User: The target is a GFA family protein from Xanthomonadales: MAAPRLQDAGLEAARLEGACHCGAVRVSIPAAAVGVVICHCGDCRRLHGNGFAMLVADRDAVAWSGDADRVRHRTSPGVQRSFCPHCGSRLAKEPDDAPKLLLSAGLFDDARDRGAIRHLHVESAPTWDAVPPASPAA
The starting binder is a nanobody, numbered sequentially along its chain: EVQLVESGGGLVQAGGSLRLFCAASGFTLSDYPSAWLRQAPGKRREWVALILPSGRTYYADSVKDRFTISRDNAKNTVSLQMNSLKPEDTAIYFCARIWAGLFELWGQGTQVTVSS

Co-folded model of the target and the binder:
Amino acid sequence: MAAPRLQDAGLEAARLEGACHCGAVRVSIPAAAVGVVICHCGDCRRLHGNGFAMLVADRDAVAWSGDADRVRHRTSPGVQRSFCPHCGSRLAKEPDDAPKLLLSAGLFDDARDRGAIRHLHVESAPTWDAVPPASPAA
Amino acid sequence: EVQLVESGGGLVQAGGSLRLFCAASGFTLSDYPSAWLRQAPGKRREWVALILPSGRTYYADSVKDRFTISRDNAKNTVSLQMNSLKPEDTAIYFCARIWAGLFELWGQGTQVTVSS
Repeated sequence: MAAPRLQDAGLEAARLEGACHCGAVRVSIPAAAVGVVICHCGDCRRLHGNGFAMLVADRDAVAWSGDADRVRHRTSPGVQRSFCPHCGSRLAKEPDDAPKLLLSAGLFDDARDRGAIRHLHVESAPTWDAVPPASPAA
Repeated sequence: EVQLVESGGGLVQAGGSLRLFCAASGFTLSDYPSAWLRQAPGKRREWVALILPSGRTYYADSVKDRFTISRDNAKNTVSLQMNSLKPEDTAIYFCARIWAGLFELWGQGTQVTVSS
């Protein structure tokens, strides 16, 4: 039997709130999305200076608000990245045709505490980024 | 191996209390969001309580102020204290590990039956 999604069990009702540095762009996501994925690909490194730490949430469960709308930049076919137009805070990786958004973990104070961290594209990480050694493909 | 095992279920009279336990092995519980869910006969599995790695807790409206989720990091367990039990709390209770918005791992469940 396949495990239920958060929405199937009603758990999307428990929320975390986040904001950009200046507060103009705000975002609400399911609290159970806590759990950090760090992407080390070249786009993420160029945009963020280091690995990009993200929380994964269903697109339709993400609620944007605040005094400003996020601005989007297309970084590759099928993917945009968004940021606050006032302070430049990076907000999300937004795949065009996927049901998920990947929110900057830094927007959420409750994501800063210890939790499991999973890493993507570690082979592209620069030597200054303290990343655990990548496992060989199984 | 990685697993969750629930215990502490049983038969209790309405108005009574019961404490459920979920023991984790093969991973550190405090690294993940953990949830209690329940499934009553003929109904969908629904969430009851959530605890984040930070320790922050959330509850479904139907159990708020009656149930308490907590985590014991030294024993690698999460528990659910259930007070003021009602017949409608009768269900199989499951604990779950969550990652990236998905229930990754479930226990086998423990039956709670509340008689009037």
Where does it sit?

Advisor: All structures and outcomes here are computed, not measured. The nanobody covers the target's N-terminal stretch from Pro4 to Leu16, a largely nonpolar patch from Ala31 to Val37, and the segment from Asp110 to Arg118. All three CDRs take part, along with framework residues.

User: What does p.Tyr58Lys do?

Advisor: Predicted affinity falls sharply, and no reliable pose emerges. In CDR2, Tyr58 rests on the target's Ala14 and Ala31 and hydrogen-bonds to its Arg15 backbone. A flexible, charged lysine probably covers those alanines poorly.

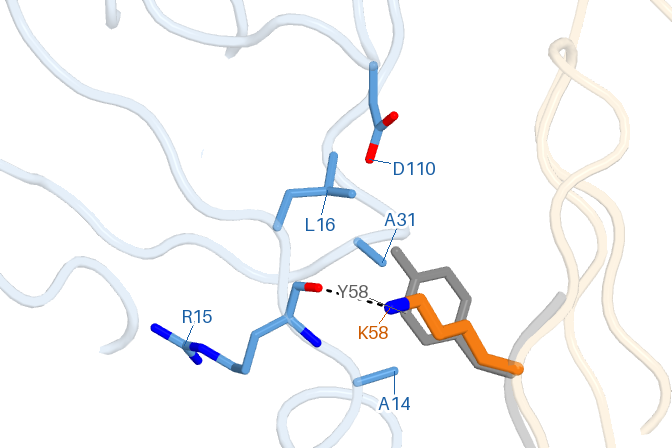
The p.Tyr58Lys mutation near target Ala14, Arg15 and Ala31, with the old side chain gray, the new one orange and target residues blue. In every panel, a dashed line is a polar contact in that particular model; only those that persist from model to model count as bonds in the text.

User: And p.Leu52Phe?

Advisor: It is expected to hurt badly, leaving the binding position uncertain. Leu52 of CDR2 lies against target Ala31 and Val34, where a rigid ring may be too bulky.

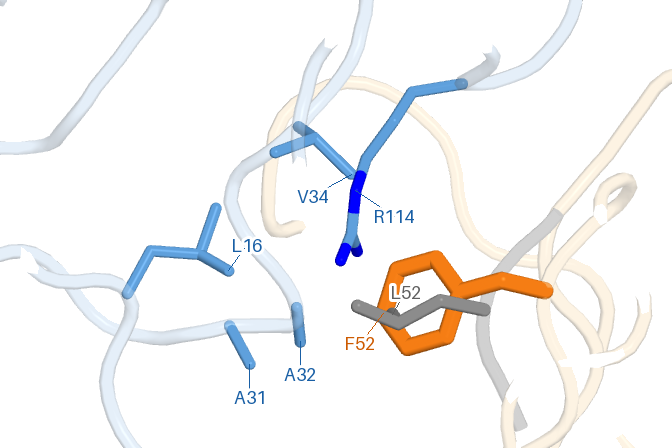
The p.Leu52Phe mutation beside target Ala31 and Val34.

User: What about p.Tyr32Asn/p.Arg56Tyr?

Advisor: The predicted effect is strongly negative, with no trustworthy pose. The pair removes CDR1's Tyr32 ring from target Ala116 and the charge that CDR2's Arg56 pairs with target Asp110. Either loss could matter.

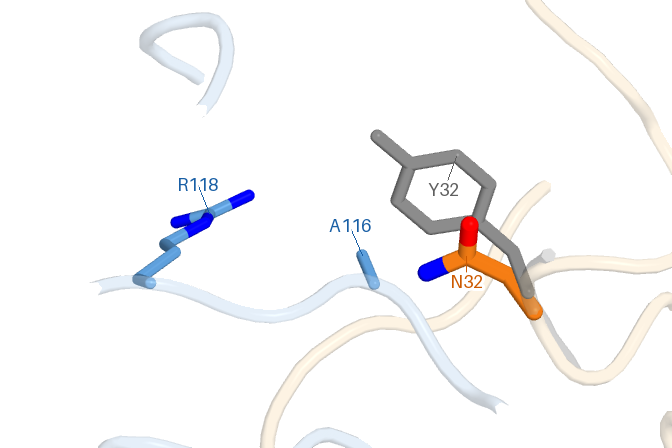
The p.Tyr32Asn mutation near target Ala116 and Arg118.

User: How does p.Leu50Val/p.Tyr58His fare?

Advisor: The modelled interface deteriorates severely, and the nanobody cannot be placed with confidence. Leu50 in CDR2 touches target Leu11, Ala31 and Ala32. Valine may fall short of them, while histidine offers target Ala14 and Ala31 a smaller, more polar ring. This round cannot separate the two effects.

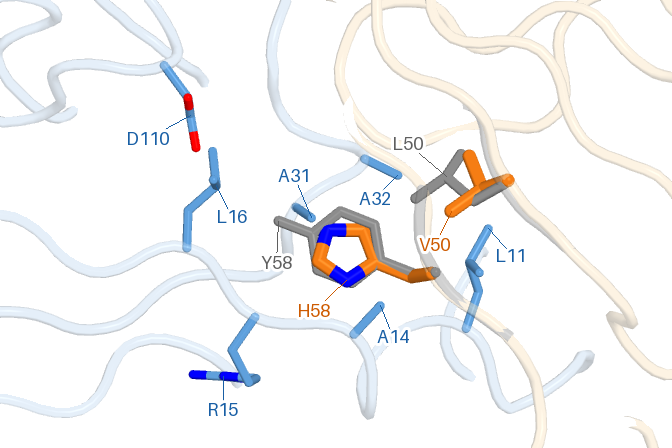
The p.Leu50Val/p.Tyr58His variant laid onto the earlier pose, near target Leu11, Ala14, Ala31 and Ala32.

User: What does p.Tyr32Leu do alone?

Advisor: It is predicted to impair binding greatly, and the pose is unresolved. Leucine is hydrophobic, yet apparently cannot replace tyrosine against target Ala116. The ring may also support the binder's loops, since that contact alone hardly explains so large a loss.

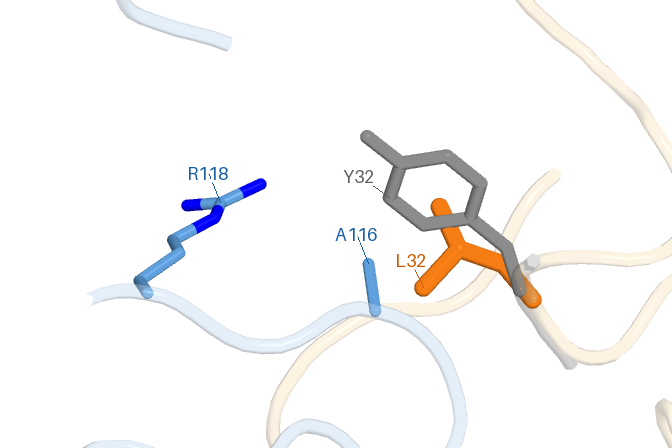
The p.Tyr32Leu mutation near target Ala116 and Arg118.

User: And p.Leu50Phe/p.Arg56Asn?

Advisor: Predicted affinity falls steeply, without a dependable pose. Phenylalanine may crowd leucine's space among target Leu11, Ala31 and Ala32, and neutral asparagine cannot keep the salt bridge to target Asp110. Their shares are unknown.

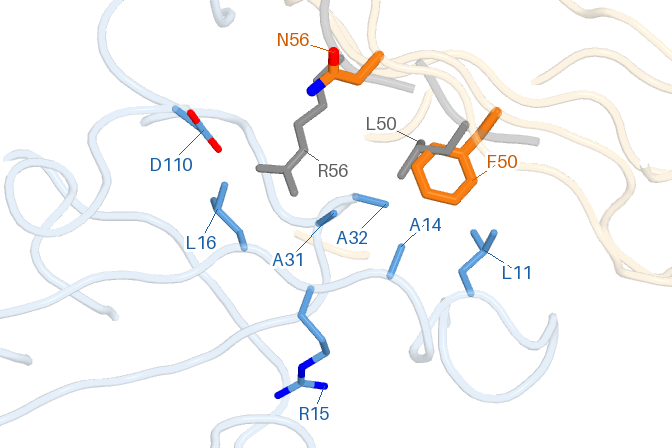
The p.Leu50Phe/p.Arg56Asn pair near target Leu11, Ala31, Ala32 and Asp110.

User: What happens with p.Pro53Phe?

Advisor: The predicted effect is very negative, and the docking is uncertain. Pro53 nestles against target Val34 and Gly115. Phenylalanine needs more room and gives up proline's backbone constraint, which may shape CDR2.

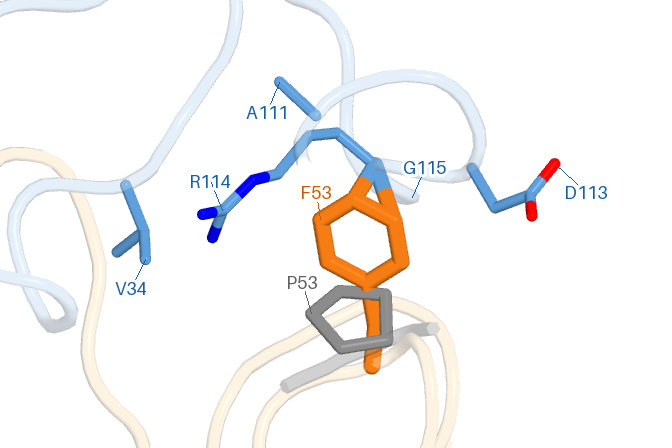
The p.Pro53Phe mutation near target Val34 and Gly115.

User: What about p.Tyr58Phe?

Advisor: Predicted affinity rises, and this variant becomes the current lead. The ring stays on target Ala14 and Ala31, while the hydrogen bond to the target's Arg15 backbone disappears. Framework Arg45 also gains contact with target Pro4. Given the lysine result, nonpolar coverage seems to be what counts, and the hydroxyl may not repay the cost of shedding water.

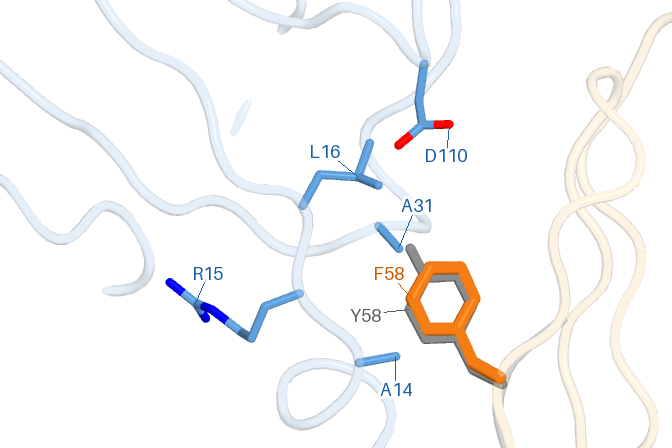
The p.Tyr58Phe mutation beside target Ala14, Arg15 and Ala31.

User: On that lead, what does p.Arg97Ala/p.Ala100Glu do?

Advisor: This CDR3 pair is expected to hurt considerably. Ala97 makes no lasting contact, whereas Arg97 touches target Ala138 and sits near the like-charged target Arg118. Glu100 forms a salt bridge with Arg118, but the backbone hydrogen bonds from binder positions 100 and 101 to target Val34 and Ala32 vanish. Binder Trp99 also leaves Arg118. Better charge pairing apparently cannot offset the disturbed loop fit, though either mutation could be the cause.

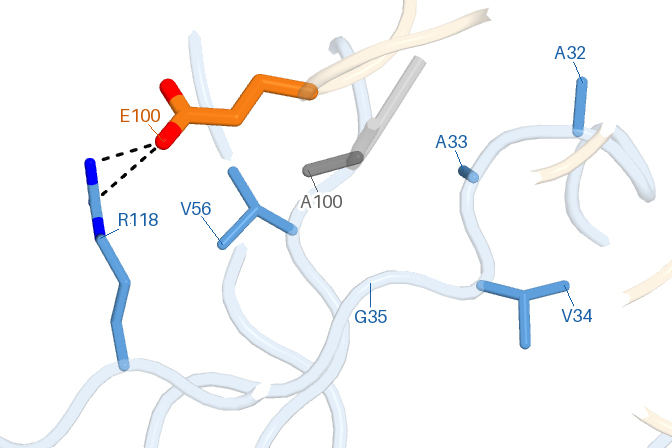
The p.Ala100Glu mutation near target Val34, Val56 and Arg118.

User: And p.Asp31Asn/p.Ala100Leu?

Advisor: The modelled interface deteriorates. In CDR1, Asn31 keeps aspartate's packing and backbone hydrogen bond with target Ala116. Leu100 reaches target Val56 but lacks alanine's backbone bond to target Val34. Binder Gly101 gains a backbone bond to target Leu6, while Trp99 loses its contact with target Arg118. Extra bulk may displace CDR3, but the leucine is not tested alone.

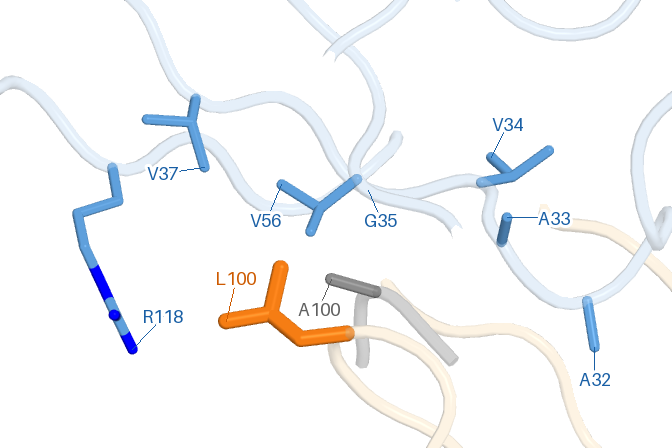
The p.Ala100Leu mutation near target Val34, Val56 and Arg118.

User: How does p.Tyr32Leu/p.Arg56Lys turn out?

Advisor: Predicted affinity falls a long way. Lys56 preserves the salt bridge to target Asp110, but Leu32 fails to hold tyrosine's contact with target Ala116, and binder Ala100 loses its bond to target Val34. Since p.Tyr32Leu is also damaging alone, it is the likelier cause.

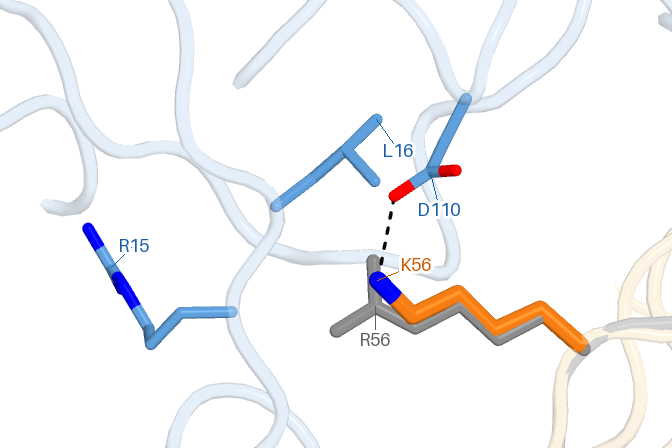
The p.Arg56Lys mutation near target Arg15, Leu16 and Asp110.

User: What does p.Leu52Ile do?

Advisor: It is predicted to improve binding and joins p.Tyr58Phe in the current lead. Like leucine in the preceding lead, isoleucine touches target Leu16 and Ala31, but it trades target Val34 for Asp110. Elsewhere, binder Arg45 leaves target Pro4, and Ala100 loses its bond to Val34. These contacts do not readily explain the gain. A compact, branched side chain may simply suit a space too tight for phenylalanine.

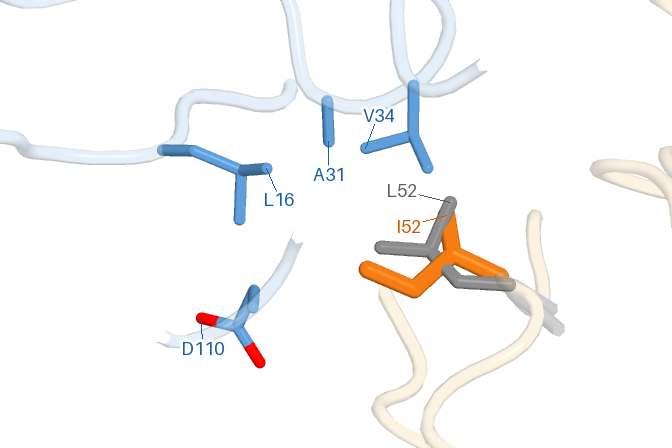
The p.Leu52Ile mutation among target Leu16, Ala31, Val34 and Asp110.

User: What about p.Tyr32Lys/p.Pro33Glu?

Advisor: A large negative effect is predicted, with no convincing pose. In the current lead, these CDR1 residues meet nonpolar surface: Tyr32 on target Ala116, and Pro33 on target Ala32 and Val34. Burying charges there is probably costly, and losing the tyrosine might suffice.

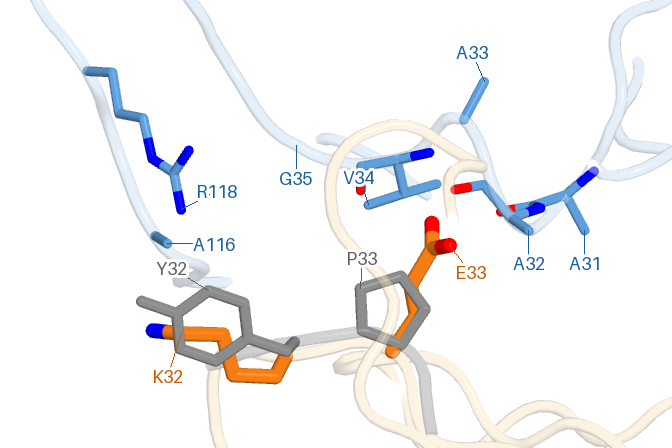
The p.Tyr32Lys/p.Pro33Glu variant laid onto the earlier pose, near target Ala32, Val34 and Ala116.

User: And p.Pro33Ser/p.Ala100Gly?

Advisor: The pair is expected to help, and both mutations enter the current lead. Ser33 gives up proline's packing on target Ala32 and Val34 and makes no stable contact. Ala100 only grazes the target, whereas Gly100 restores the backbone hydrogen bond to target Val34. Glycine may let CDR3 settle closer, consistent with glutamate and leucine lacking that bond. Neither mutation can be credited alone.

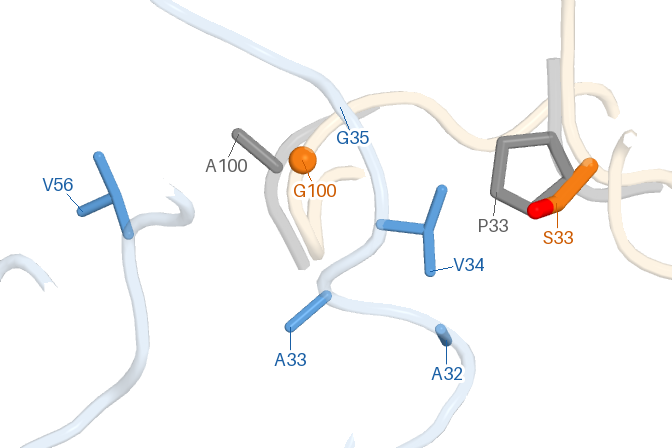
The p.Pro33Ser/p.Ala100Gly pair near target Ala32, Ala33, Val34 and Val56.

User: What does p.Phe58Gly do?

Advisor: The modelled interface deteriorates markedly, so the current lead stays. Glycine leaves target Ala14 and Ala31 without the ring's cover, and the pose shifts. Framework Trp47 loses its backbone bond to target Ala9 and its packing on Ala14, while binder Asp31 slips off target Gly115. The ring seems to steady contacts beyond its own.

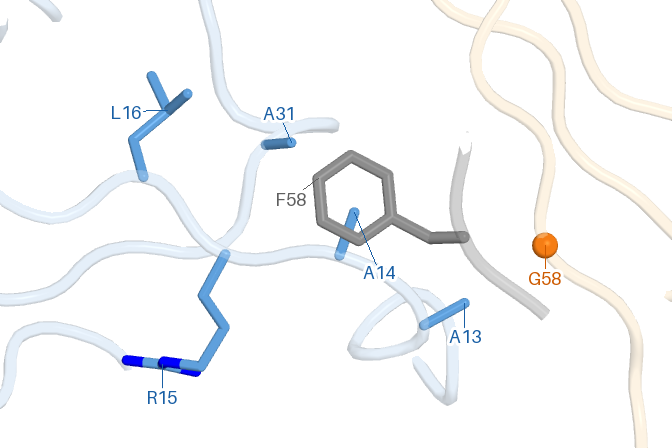
The p.Phe58Gly mutation near target Ala14, Arg15 and Ala31.

User: Which design is best overall?

Advisor: The one carrying p.Pro33Ser/p.Leu52Ile/p.Tyr58Phe/p.Ala100Gly. Its predicted binding is far better than the starting design's, and its interface is modelled with confidence.

Its sequence is: EVQLVESGGGLVQAGGSLRLFCAASGFTLSDYSSAWLRQAPGKRREWVALIIPSGRTFYADSVKDRFTISRDNAKNTVSLQMNSLKPEDTAIYFCARIWGGLFELWGQGTQVTVSS

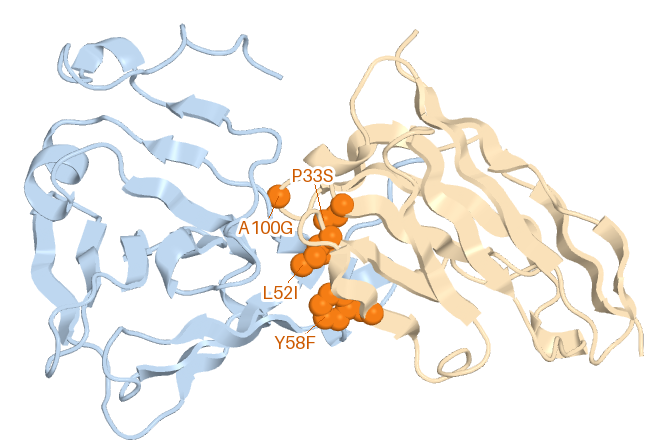
The whole final complex, with the target pale blue, the binder pale orange and side chains that differ from the start as orange spheres.

User: What does this target want from a binder?

Advisor: The predictions favor closely fitted nonpolar side chains over its alanine-rich surface. In CDR2, that means phenylalanine at 58 over target Ala14 and Ala31, isoleucine at 52 against target Leu16 and Ala31, and proline at 53 on target Val34. Leu50 and a positive charge at binder position 56, facing target Asp110, look worth keeping, though both are changed only in pairs.

In CDR1, they favor tyrosine at 32 against target Ala116. Serine at 33 is favored together with glycine at 100 in CDR3, where binder Gly100 and Gly101 bond to the backbone of target Val34 and Ala32.

Other contacts are prominent but untested by mutation. Binder Trp47 and Phe103 cover the target's N-terminal stretch, Trp99 lies across target Gly35 to Val37 and Arg118, and binder Arg44 and Glu104 form salt bridges with target Asp8 and Arg118, respectively.

The predictions argue against losing the binder's rings at 32 or 58, putting bulky rings at 52 or 53 and, less directly, enlarging position 100 or placing charges against the nonpolar patch.